Q: What are the starting sequences, and how does the binder sit?

The target, a Fluviispira lysozyme inhibitor LprI N-terminal domain-containing protein: MIKLIKMAIVITPILFVTNSFSQEMSMTERNQIEQDCNASNQRNMEILRAYGNRTVSAETLLQKCINSRIEISIFNSYNTIENTQELYSYTVSALENKLAELQNINTPESILEYKCLEKQKFAIEFATLANESFLKRALITANNLLRFNCDK

The 66-residue minibinder: MTIEQLLAYVLDFFPEFDLEELAEELESSPPSEWAEVLSRFLKKNGVPDDEIEQFVELAQKLADED

Folding the sequences together gives this model.
């Protein structure tokens, strides 16, 4: 029983990584996310301007909306992972390996990616003190940043 | 914290939410009620209660920082 759970964790991360790297959101799902975000972004920008906000960029807000809805979709696809601790162990290991790899490259781009991922590693540590829902969200965000490059 | 700052703060964490109802409720409420208004809005949009509590607490800390 416990041995099988440990083997499933190892197999699951490998199969999950393969599925995640080969998994692409359907064109229909991606189009729906973009349409929903365009609509809500337009309304929210009108509201912000009506209250005098001129610092929020419509383009930045739109991209944040799209990224957030993609993260929610990925979180829902992770519903079959029943043990947050197993996801934590996988994610922290992947982050540590990537951080070590980046330290050996030492370019402006790798330094920025290192700082970005290090910030996310600290966010995970903070989320362990909060609650399981925050921890799970922080773990999913980290896996997305590992997949799609940490922009900053 | 002003209504503008609170709306921008909510969008920073929940860019997918529609702010129209929140903005209306904040405008019609005194600032002493804004924490409750925000909590109801987040709950209506599916945020779990423990996340709501932490978000509202953080927002109050940011309001005190000025």
């Amino acid at each position: 029983m416990i041995k099988l759970i440990k083997m499933a964790i190892v197999i699951t991360p490998i199969l999950f990584v393969t599925n995640s790297f080969s998994q692409e959101m359907s064109m229909t799902e991606r189009n729906q996310i973009e349409q929903d975000c365009n609509a809500s972004n337009q309304r929210n920008m009108e509201i912000l301007r009506a209250y005098g906000n001129r610092t929020v960029s419509a383009e930045t807000l739109l991209q944040k909306c799209i990224n957030s809805r993609i993260e929610i979709s990925i979180f829902n696809s992770y519903n079959t992972i029943e043990n947050t601790q197993e996801l934590y162990s996988y994610t922290v290991s992947a982050l540590e390996n990537k951080l070590a790899e980046l330290q050996n490259i030492n370019t402006p781009e790798s330094i920025l990616e290192y700082k970005c991922l290090e910030k996310q590693k600290f966010a995970i540590e903070f989320a362990t003190l909060a609650n399981e829902s925050f921890l799970k969200r922080a773990l999913i965000t980290a896996n997305n940043l590992l997949r799609f490059n940490c922009d900053k | 914290m002003t209504i503008e700052q609170l709306l921008a703060y909510v969008l920073d964490f929940f860019p997918e939410f529609d702010l129209e109802e929140l903005a209306e409720e904040l405008e019609s409420s005194p600032p002493s009620e804004w924490a409750e208004v925000l909590s109801r809005f987040l709950k209506k949009n599916g945020v779990p209660d423990d996340e709501i509590e932490q978000f509202v607490e953080l927002a109050q800390k940011l309001a005190d920082e000025d």

A: The binder's first two helices and their connecting loop lie against the target from R43 to R69, while its fourth helix reaches N131, S133 and F134. All structures and binding effects here are computed, however plausible, and none is measured.

Q: Binder loop residue F17 hydrogen-bonds through its backbone to target N44. Does F17Y make the binder stickier?

A: No, it is predicted to be less sticky. The backbone bond survives, so the contacts don't explain the loss.

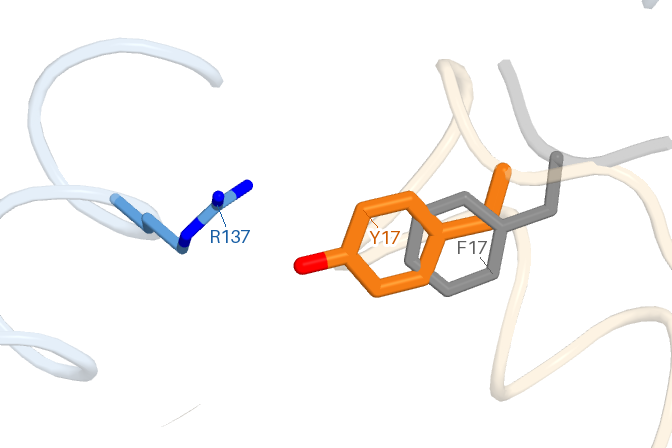
F17Y near target R137, with the old side chain gray, the new one orange and target residues blue. Throughout, dashed lines are the polar contacts of just the one model drawn; the text counts only contacts that most of the models share.

Q: In binder helix 4, D50 hydrogen-bonds to target N131. Does D50E compromise binding?

A: No, it matches the starting design in the prediction. The pose shifts and the longer glutamate only grazes target A130 and N131, suggesting that bond is dispensable.

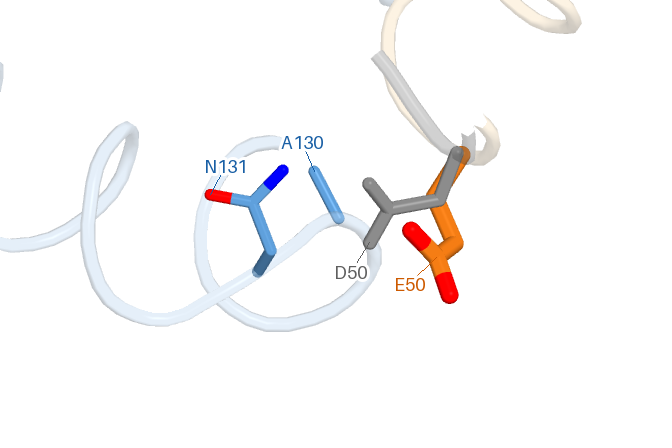
D50E beside target A130 and N131.

Q: E4, in binder helix 1, rests against target Y51 and N53, hydrogen-bonding to the latter. Would you expect E4R to loosen the hold?

A: Yes, the modelled hold loosens sharply, and no reliable pose emerges. The reversed charge or arginine's extra length may be responsible.

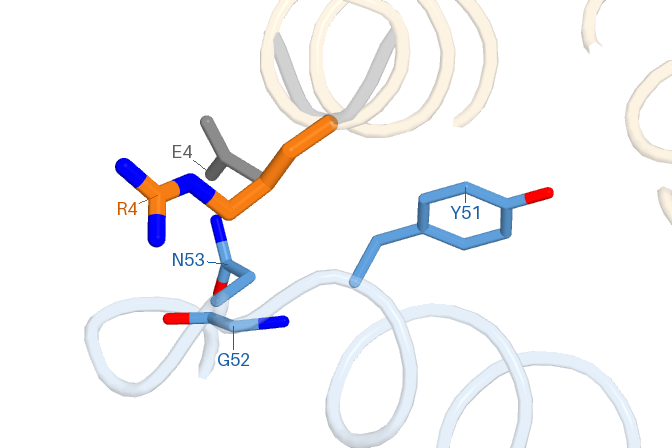
E4R, overlaid on the earlier pose, with target Y51, G52 and N53.

Q: Binder loop residue F14 brushes target R137, while E51 in helix 4 hydrogen-bonds to target S133 and touches F134. Is F14Y+E51D an improvement?

A: Yes, a predicted improvement, and it becomes the current lead. Y14 settles against target R137, and D51 adds a hydrogen bond to N131. Binder F13 also gains contact with target F134 and A138, plus a backbone bond to R137. The shorter acid may let this face sit closer, but neither swap can be credited alone.

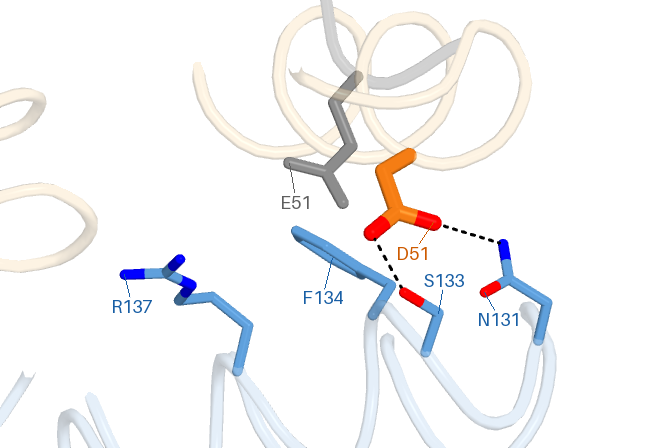
E51D among target N131, S133, F134 and R137.

Q: K61, in binder helix 4, leans on target F126. How does binding shift, if at all, with K61R?

A: The prediction doesn't appreciably shift. Arginine keeps that contact, probably because either long side chain can lie along the ring.

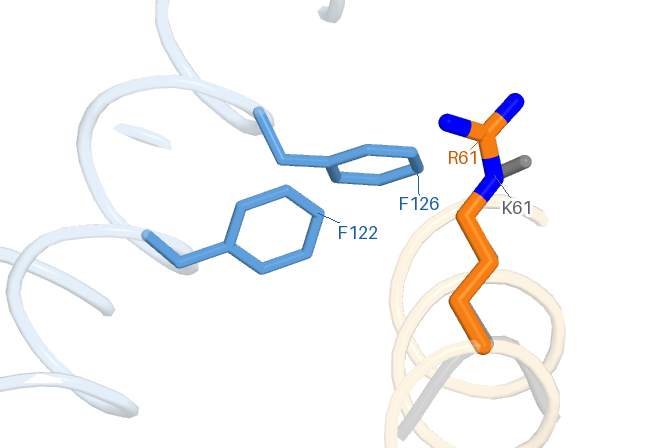
K61R with target F122 and F126.

Q: E20, in binder helix 2, forms a salt bridge with target R43. Which direction does binding move with E20R?

A: Computed binding stays about flat. The bridge goes and arginine just skims target I47, so this charge pair seems to contribute little.

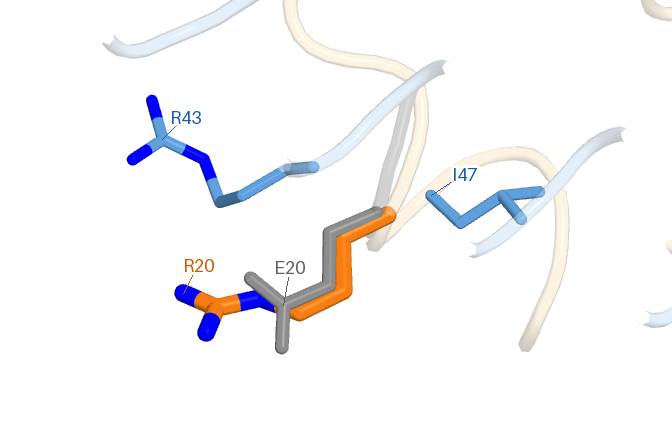
E20R near target R43 and I47.

Q: L11, in binder helix 1, touches target N44, L48 and L61. Does L11N make the binder stickier?

A: Yes, it is predicted to be stickier and becomes the current lead. N11 retains only target L48. Binder E4 trades target N53 for G52, while binder D18 reaches target S40 and binder L19 reaches target I47. A smaller, polar side chain may let its neighbours settle better.

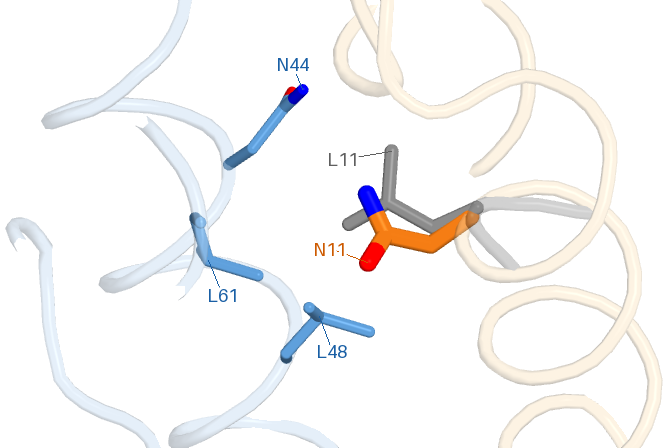
L11N with target N44, L48 and L61.

Q: Binder loop residue D18 touches target S40 and pairs with R43. Does D18Q compromise binding?

A: No, it matches the current lead in the model. Glutamine keeps S40 but loses the salt bridge, and binder L19 leaves target I47. The charge appears optional.

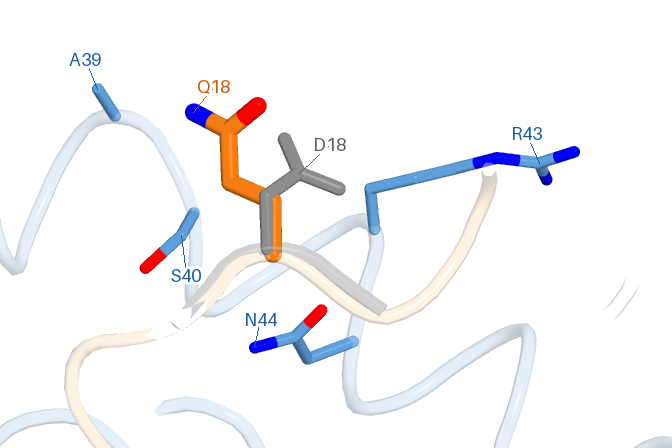
D18Q with target A39, S40, R43 and N44.

Q: Binder P15, in the loop, nestles against target K64, C65 and S68, and binder L62, in helix 4, against target K119 and F122. Would you expect P15L+L62I to loosen the hold?

A: Yes, the predicted hold is far looser, with no dependable pose. Proline may shape the loop, or isoleucine's branching may disturb the helix, but the effects can't be separated.

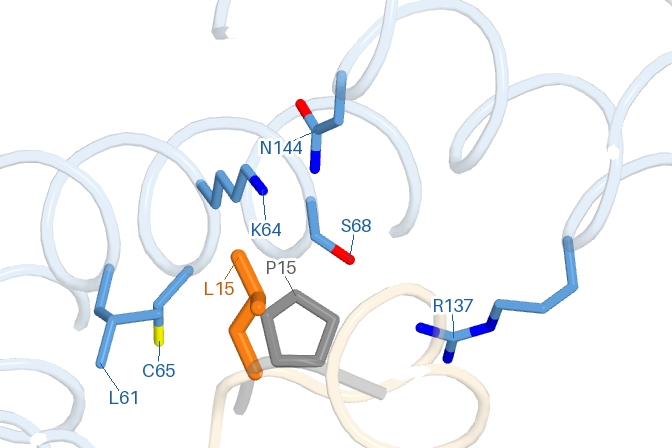
P15L, overlaid on the earlier pose, with target L61, K64, C65, S68, R137 and N144.

Q: E65, in binder helix 4, has no lasting target contact. Is E65M an improvement?

A: Yes, a computed improvement, and the current lead now carries it. Methionine lies against target K119 and F122, while binder L62 gives up F122. A flexible, nonpolar side chain likely suits that ring and lysine's hydrocarbon stem better than an acid does.

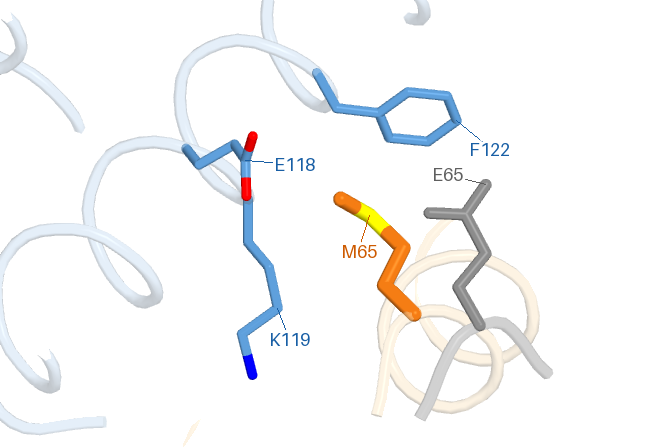
E65M with target E118, K119 and F122.

Q: The binder's terminal D66 forms a salt bridge with target K119. How does binding shift with D66T?

A: It is predicted to stay level. Threonine finds no stable contact, suggesting that a bridge at the chain's end adds little.

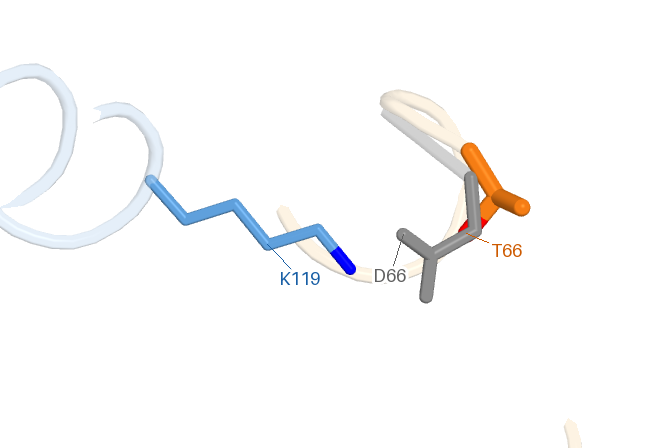
D66T near target K119.

Q: Q54, in binder helix 4, contacts target F126, A130 and F134. Which direction does binding move with Q54F?

A: Essentially nowhere, in the model. The ring keeps those partners and adds target N131, but extra contact brings no evident gain.

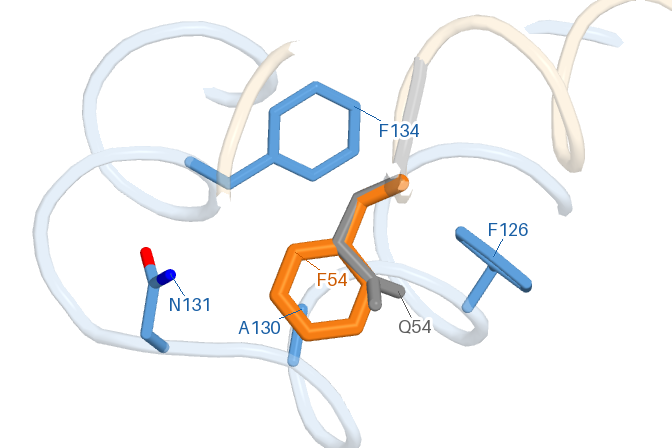
Q54F with target F126, A130, N131 and F134.

Q: I3, in binder helix 1, sits on target Y51. Does I3L make the binder stickier?

A: No, it is predicted to be about equally sticky. Leucine covers the same ring, as expected of a similar nonpolar residue. Elsewhere, binder Y9 gains a hydrogen bond to target K119, while binder F13 loses packing against target R137.

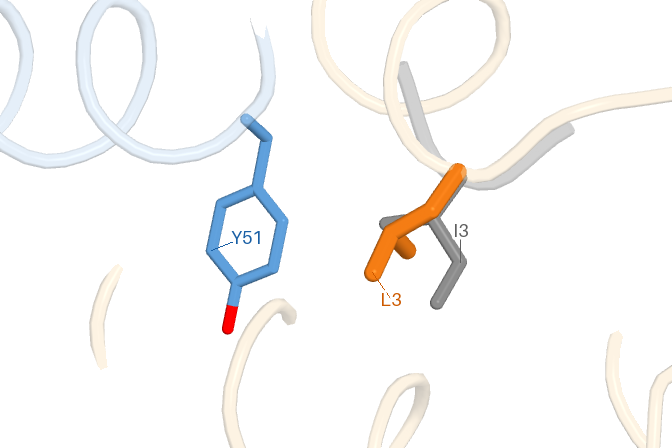
I3L against target Y51.

Q: L19, in binder helix 2, touches target N44, I47 and L48, with a backbone bond to N44. Binder Q54 still meets target F126, A130 and F134. Does L19I+Q54P compromise binding?

A: No, the pair matches the current lead in the prediction. Isoleucine preserves leucine's contacts, while proline drops F126. Binder E20 picks up target I47, and binder D50 forms a backbone bond to target N131, perhaps compensating.

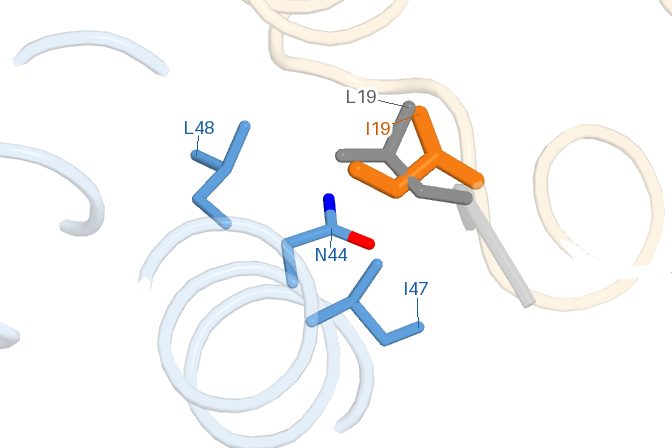
L19I with target N44, I47 and L48.

Q: Binder Y14 lies against target R137. Would you expect Y14Q to loosen the hold?

A: Yes, the computed hold loosens greatly. Glutamine leaves R137 and only brushes target S68, while binder F13 loses target A138 and T141. New salt bridges, from binder D12 and E16 to target K64 and R69, don't make up for it. An aromatic ring against arginine probably helps seat this loop.

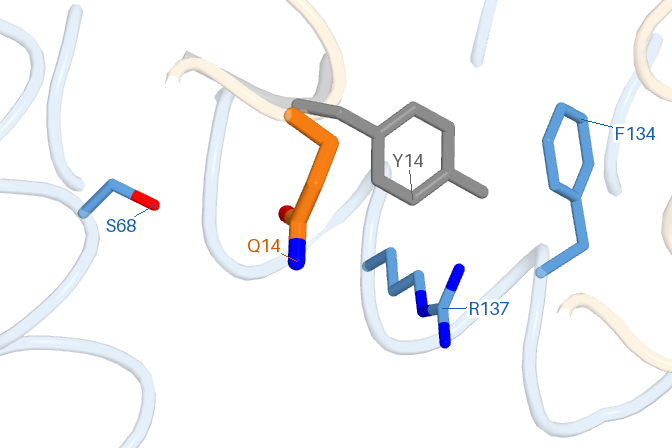
Y14Q with target S68, F134 and R137.

Q: Binder L58, in helix 4, fits among target F122, A123, F126 and F134. With Y14 again starting on target R137, is Y14R+L58F an improvement?

A: No, it is a large predicted step backward, without a trustworthy pose. Losing the ring at 14 could suffice, given Y14Q, and arginine may repel R137. Phenylalanine might also crowd its pocket, but that isn't isolated.

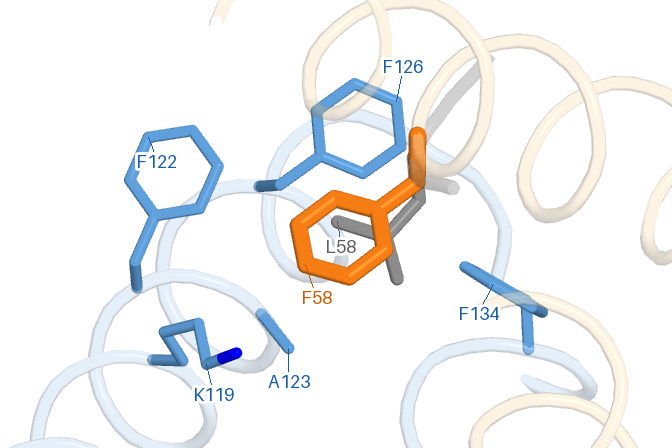
L58F, overlaid on the earlier pose, with target K119, F122, A123, F126 and F134.

Q: L7, in binder helix 1, touches target Y51. How does binding shift with L7F?

A: Modelled binding hardly shifts. The ring keeps Y51 and adds target I47, which binder A23 also reaches. There seems to be room for bulk here, but no reward.

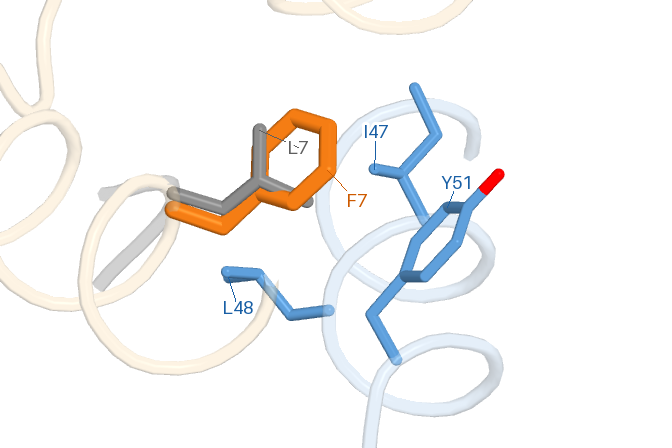
L7F with target I47, L48 and Y51.

Q: Which design is best overall?

A: The one carrying L11N+F14Y+E51D+E65M, predicted to bind far better than the start, with a confidently modelled interface.

Its sequence: MTIEQLLAYVNDFYPEFDLEELAEELESSPPSEWAEVLSRFLKKNGVPDDDIEQFVELAQKLADMD

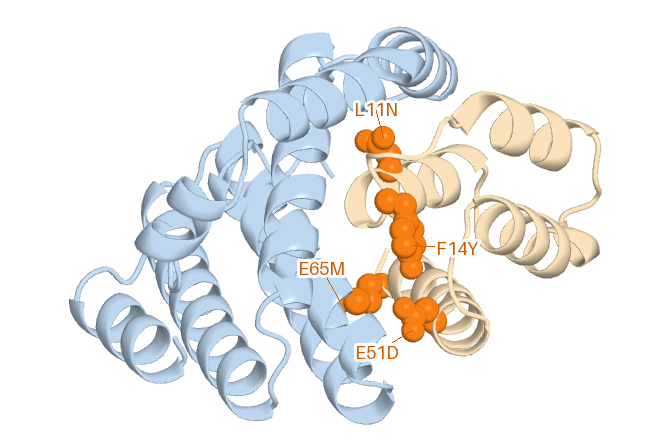
The final complex, with the target pale blue, the binder pale orange and side chains that differ from the start as orange spheres.

Q: What does this target want from a binder?

A: The predictions favor an aromatic residue at binder position 14 against target R137, with binder F13 alongside on target F134, A138 and T141. They favor a small polar asparagine at 11, methionine at 65 against target K119 and F122, and, together with Y14, aspartate at 51 bonding to target N131 and S133.

Nonpolar binder residues at 3, 7 and 19 cover target Y51, I47 and L48 and tolerate similar replacements. Binder L58 fills the target's phenylalanine-rich patch, and binder P15 fits against target K64, C65 and S68. These and binder L62 are safest kept, though they were changed only in pairs.

The models disfavor arginine at 4, tyrosine at 17 and losing the ring at 14. The salt bridges from binder 18, 20 and 66 each appear expendable, and added bulk at 7 or 54 brings no predicted gain.